Minibinder variants against a bacterial bAvd-like domain-containing protein

A tyrosine stands out in the site on this bacterial bAvd-like domain-containing protein, surrounded by residues from the first two helices of a 75-residue, three-helix minibinder. The structures and binding effects described here are model predictions, and experiments might show something different.

Target sequence: MNHIPIFAKTYDLLLWLTPTTLKYPREHRFALALRTQQAAFEFNELIVLARKTRDKRDLLLRADARLEQVRLYLRLAHDLKLLNLRQYEYAGRLVAEIGALLGDWMQRVGAQPRGGNDEPR

Starting binder: SAAEQEARDRKGALVKLGLMIRTMEMLKEQYAGDEERMKKIKKMERAVRQAQALAEAGETPVEEILRRFFAAADS

Folding the sequences together gives this model.
Amino acid sequence: MNHIPIFAKTYDLLLWLTPTTLKYPREHRFALALRTQQAAFEFNELIVLARKTRDKRDLLLRADARLEQVRLYLRLAHDLKLLNLRQYEYAGRLVAEIGALLGDWMQRVGAQPRGGNDEPR
Amino acid sequence: SAAEQEARDRKGALVKLGLMIRTMEMLKEQYAGDEERMKKIKKMERAVRQAQALAEAGETPVEEILRRFFAAADS
Repeated sequence: MNHIPIFAKTYDLLLWLTPTTLKYPREHRFALALRTQQAAFEFNELIVLARKTRDKRDLLLRADARLEQVRLYLRLAHDLKLLNLRQYEYAGRLVAEIGALLGDWMQRVGAQPRGGNDEPR
Repeated sequence: SAAEQEARDRKGALVKLGLMIRTMEMLKEQYAGDEERMKKIKKMERAVRQAQALAEAGETPVEEILRRFFAAADS
């Protein structure tokens, strides 16, 4: 778990999001902050399940959708000035790295199945 | 009114803090045996649970609860 980059980077994202979204002003704490953390929580849950599941294509597609929600909500948070540029760039790099690793995993599972080796890289 | 706004703030805070606790519990299960990450998870969990307890007690304003949370989470 801790040796696999997609899980390690998702851990970093969740640990960063927890205090960061709690800092949002009152008017955004329940809506945007909650939705962002929920999307990130569900993303992590789905990739953990996907590792433990033989037929994982649906789980990875659902994980991809949740990651896109996180990306959208972070973009909106930056547009609303809830994240400064440094915060947005950090989160953006993490999400992009996670997305690339997810994309590679999805390709190995869906486009070119490799017998016995469908672990995330 | 100010009382009504504080009640809404408290409800919203409790919903979000609940999700944060679920997140910490999930990570504790996922990273059992990883001492370095577990230490960070437990530090964050303690801060979140303290904030939740204060919010449930109803005696501390939500903005003060959050101020204390950030002091605890940063230490």

All replacements are in the binder. Each variant is made from, and compared with, the best design so far, called the incumbent.

D34E/R37H underperforms the starting design by a wide margin in silico. Binder Arg37, on helix 2, originally lies against target Tyr11 and hydrogen-bonds to it through its backbone, while Asp34 in the binder's loop grazes target Asn2. The variant cannot be placed reliably on the target, so disturbance around the tyrosine is only a possible cause.

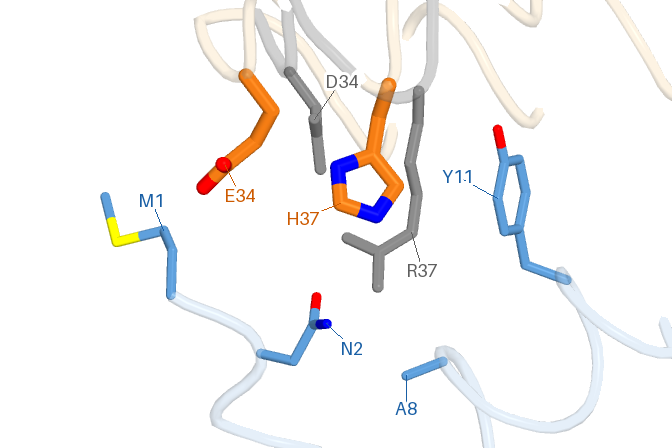
R37H and D34E near target Asn2 and Tyr11, with old side chains in gray, new ones in orange and target residues in blue. Throughout, dashed lines are the polar contacts of just the one model drawn; the text goes by what most predictions agree on, which may be fewer bonds.

M26F/L66E is a much poorer predicted binder. In the incumbent, Met26 on helix 1 rests against target Phe41, Asn44 and Glu45, and Leu66 on helix 3 meets target Leu22 and Arg29. No dependable complex emerges for the variant. Either a rigid ring replacing flexible methionine or a charge beside the target's leucine could be responsible.

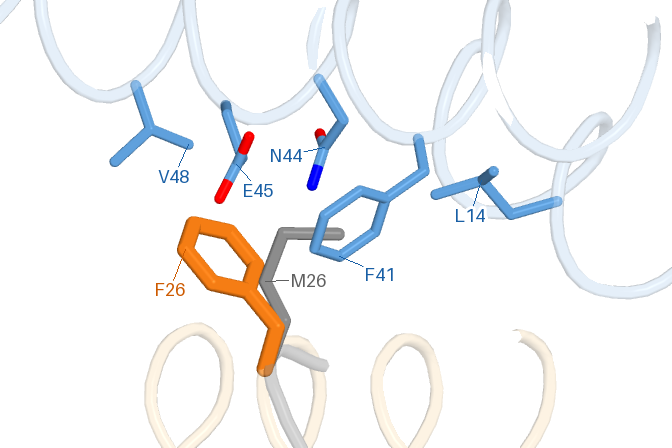
M26F with target Phe41, Asn44 and Glu45.

For M44K/F70Y, the predicted effect is strongly negative. Binder Met44, on helix 2, covers target Leu15, Thr18 and Pro19, and binder Phe70, on helix 3, touches target Pro19, Leu22 and Lys23. Lysine may be ill suited to that largely nonpolar patch, but the variant's placement is uncertain and the two replacements cannot be separated.

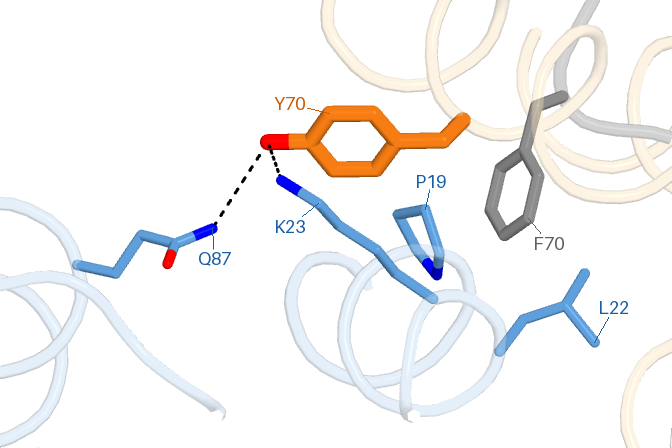
F70Y with target Pro19, Leu22 and Lys23.

A13L/F70H outperforms the starting design in silico and becomes the incumbent. Ala13 on binder helix 1 has no lasting contact, whereas the longer leucine reaches Phe30 in a target loop. Binder His70 keeps the partners of the phenylalanine it replaces. Binder Asp9 also gains contact with target Phe30, and binder Asp74 forms a salt bridge with target Lys23. Covering the loop's aromatic ring plausibly helps, although this pair alone cannot assign the credit.

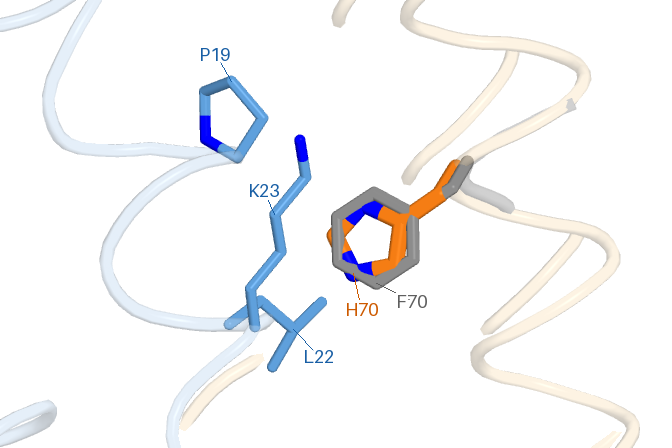
F70H with target Pro19, Leu22 and Lys23.

G12N/L27Y ranks far worse. On helix 1, Asn12 meets target Phe30 more fully than glycine does, and Tyr27 adds target Leu15 to the leucine's contacts with target Tyr11 and Leu14. Binder Lys16 gains contact with target Gln37, but binder Thr23 loses target Leu14 and its hydrogen bond to Gln37, and binder Met26 leaves target Phe41. The bulky tyrosine may be displacing its neighbors along the helix.

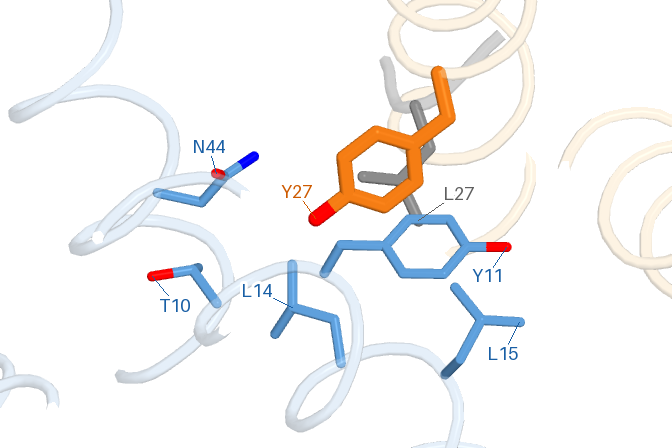
L27Y with target Tyr11, Leu14 and Leu15.

With D9F/Q30F, the design is a far poorer predicted binder. Toward opposite ends of helix 1, the incumbent's Asp9 touches target Arg26 and Phe30, and its Gln30 hydrogen-bonds to target Asn44 while touching Met1 and Val48. Both polar groups give way to large rings, but without a trustworthy model of the complex the cause stays open.

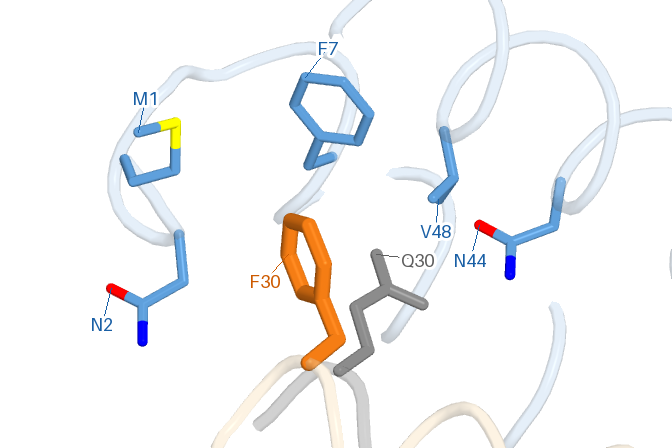
Q30F with target Phe7, Asn44 and Val48.

M20L/Y31F has a positive predicted effect, and both replacements are carried forward. Leu20, midway along helix 1, keeps methionine's contacts with target Thr18 and Leu22 and adds Gln37. Binder Phe31 still meets target Asn2 and Tyr11 but lacks the hydroxyl that bonds to the backbone of target Phe7. The salt bridge from binder Asp74 also disappears. A closer nonpolar fit may outweigh these polar losses, with either replacement a possible source.

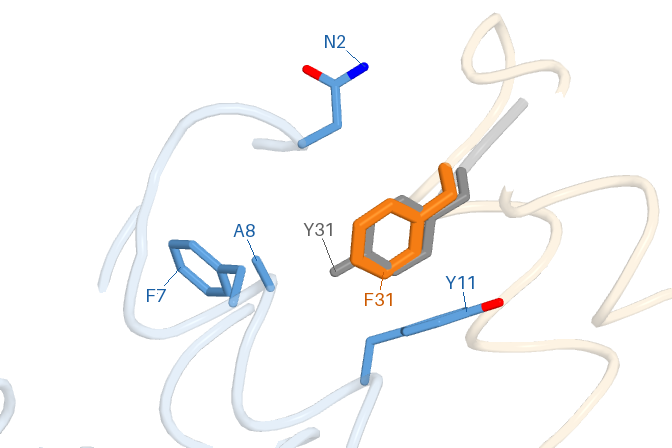
Y31F with target Asn2, Phe7 and Tyr11.

T60L/P61E ranks about level with the incumbent and is not kept. Both positions lie in the binder loop before helix 3 and have no persistent target contact before or after, which probably explains the indifference.

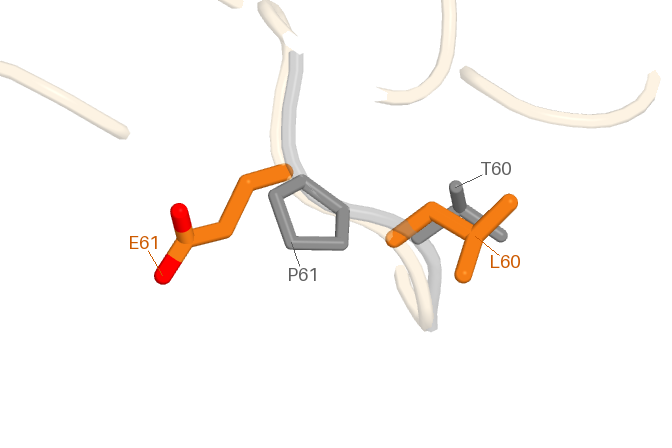
T60L and P61E, with no target residue close enough to be drawn.

K16S is a better predicted binder and takes over as the incumbent. Lys16 on helix 1 hydrogen-bonds to target Thr21 and lies against Thr21, Leu22 and Leu34. Serine trades all of this for a hydrogen bond to target Gln37. Further along, binder Phe31 gains target Phe7, while binder Thr23 loses target Phe41. Since the replacement comes alone, the gain belongs to it, and a short polar side chain seems to fit here better than a long charged one.

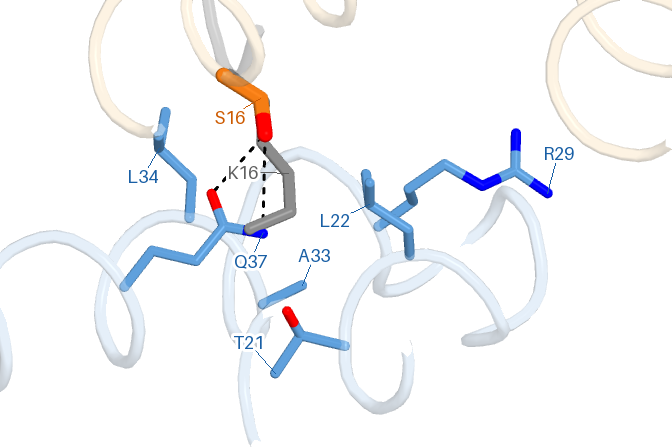
K16S with target Thr21, Leu22, Leu34 and Gln37.

R22V/L66Q underperforms in silico. Val22 on binder helix 1 touches target Phe41, as the arginine does. Binder Gln66 exchanges leucine's packing for hydrogen bonds to target Arg29 and the backbone of target Leu22. Binder Leu17 picks up that leucine, but binder Gln5, Asp9 and Phe31 lose their packing against target Arg26, Phe30 and Phe7, respectively. The new hydrogen bonds may not repay the lost packing, though the valine could also contribute.

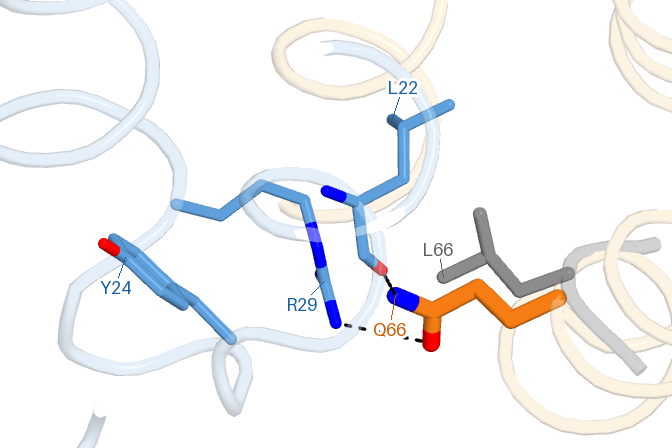
L66Q with target Leu22, Tyr24 and Arg29.

The predicted effect of G12K is roughly neutral, so the incumbent stands. Lysine lies against target Phe30, which glycine only brushes, without evident benefit. Binder position 12 thus has room for a side chain, which points toward L27Y as the likelier problem in G12N/L27Y.

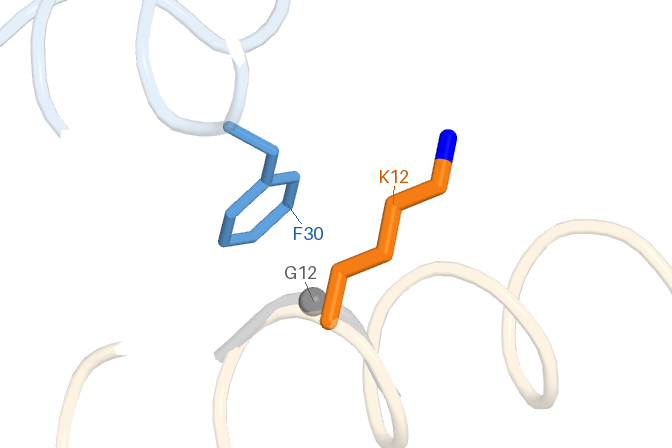
G12K with target Phe30.

Q30I leaves the ranking essentially unchanged and is set aside. Isoleucine keeps the contact with target Val48 and adds Phe7, but gives up the hydrogen bond to target Asn44. Binder Arg37 also loses its backbone bond to target Tyr11. The nonpolar gain and polar losses may cancel.

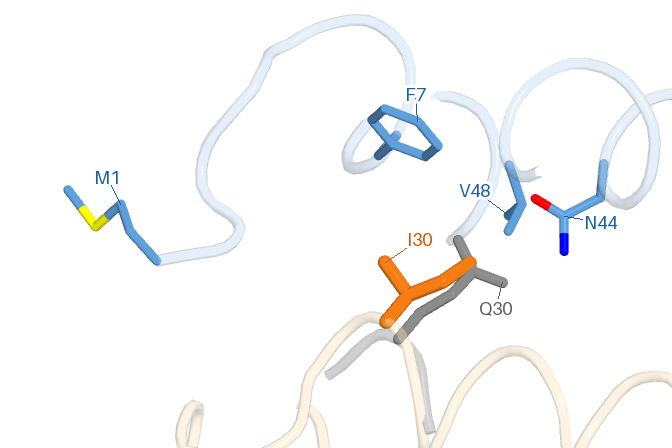
Q30I with target Phe7, Asn44 and Val48.

S16N/E63W performs on a par with the incumbent in silico and is not adopted. Binder Asn16 preserves the hydrogen bond to target Gln37 and adds one to the backbone of target Arg29. On helix 3, Trp63 makes no stable contact, whereas glutamate forms a salt bridge with that arginine. Binder Asp9 and Leu66 lose target Phe30 and Leu22, respectively. These changes may be individually minor or may offset each other.

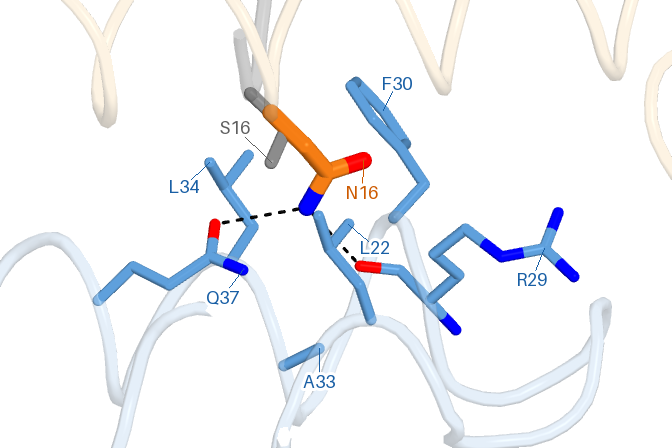
S16N with target Arg29, Leu34 and Gln37.

A73V is neither a better nor a poorer predicted binder, and alanine stays. Valine at this helix 3 position just reaches target Pro19, where alanine has no regular contact, and binder Gln30 gains target Met1. Such peripheral contacts appear to add little.

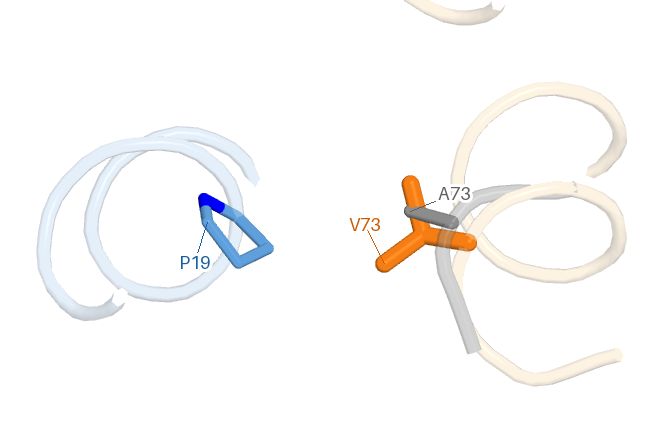
A73V with target Pro19.

H70F, which restores the starting residue, ranks about the same, so histidine remains. Both rings sit against target Pro19, Leu22 and Lys23. Their equivalence in this background suggests that Leu13 supplies the gain in A13L/F70H.

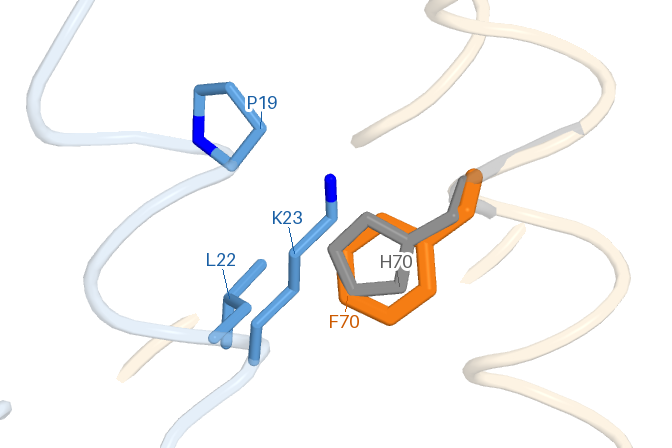
H70F with target Pro19, Leu22 and Lys23.

Q5D/H70Q has no appreciable predicted effect and is not carried forward. Early in helix 1, Asp5 only skims target Arg26, which glutamine contacts more fully, and binder Arg8 now brings a like charge near that residue. Binder Gln70 loses target Leu22 but keeps Pro19 and Lys23 and hydrogen-bonds to the proline's backbone. An aromatic ring seems dispensable at this position.

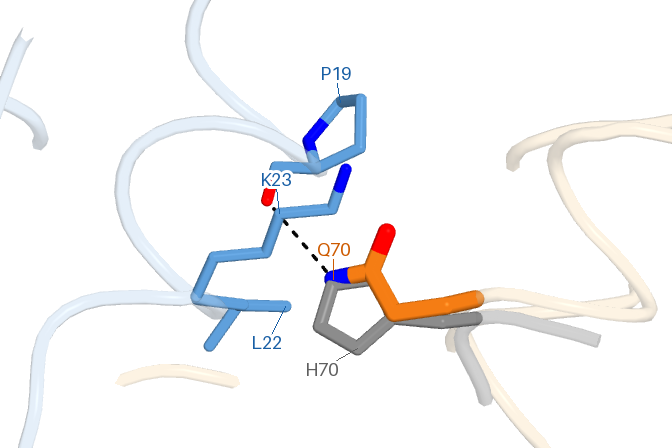
H70Q with target Pro19, Leu22 and Lys23.

The best design overall carries A13L/K16S/M20L/Y31F/F70H. It ranks far better than the start, and its interface is predicted with confidence.

Final binder: SAAEQEARDRKGLLVSLGLLIRTMEMLKEQFAGDEERMKKIKKMERAVRQAQALAEAGETPVEEILRRFHAAADS

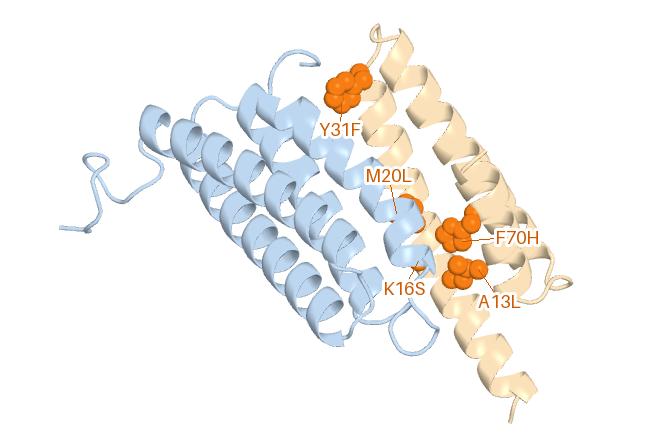
The whole final complex, with the target in pale blue, the binder in pale orange and side chains that differ from the start as orange spheres.

The predictions favor a binder whose first helix carries most of the interface on a largely nonpolar face. That means leucine at 13 against target Phe30, Leu19 and Met26 against target Phe41, and Leu27 against target Tyr11 and Leu14. Binder Leu20, by target Thr18 and Leu22, and binder Phe31, by target Phe7 and Tyr11, are supported as a pair. The clearest single preference is at binder position 16, for a short polar side chain that hydrogen-bonds to target Gln37. On the other helices, the best design retains Arg37 and Ile41 at target Tyr11, and nonpolar Met44, Leu66 and Phe69 around target Pro19 and Leu22.

Binder positions 12, 30, 70 and 73 and the loop at 60 and 61 accept some variation without predicted gain. The predictions disfavor lysine at 16. On the weaker evidence of paired replacements, they also argue against aromatic rings at 9, 26, 27 and 30, charged or polar residues at 44 and 66, and histidine in place of binder Arg37.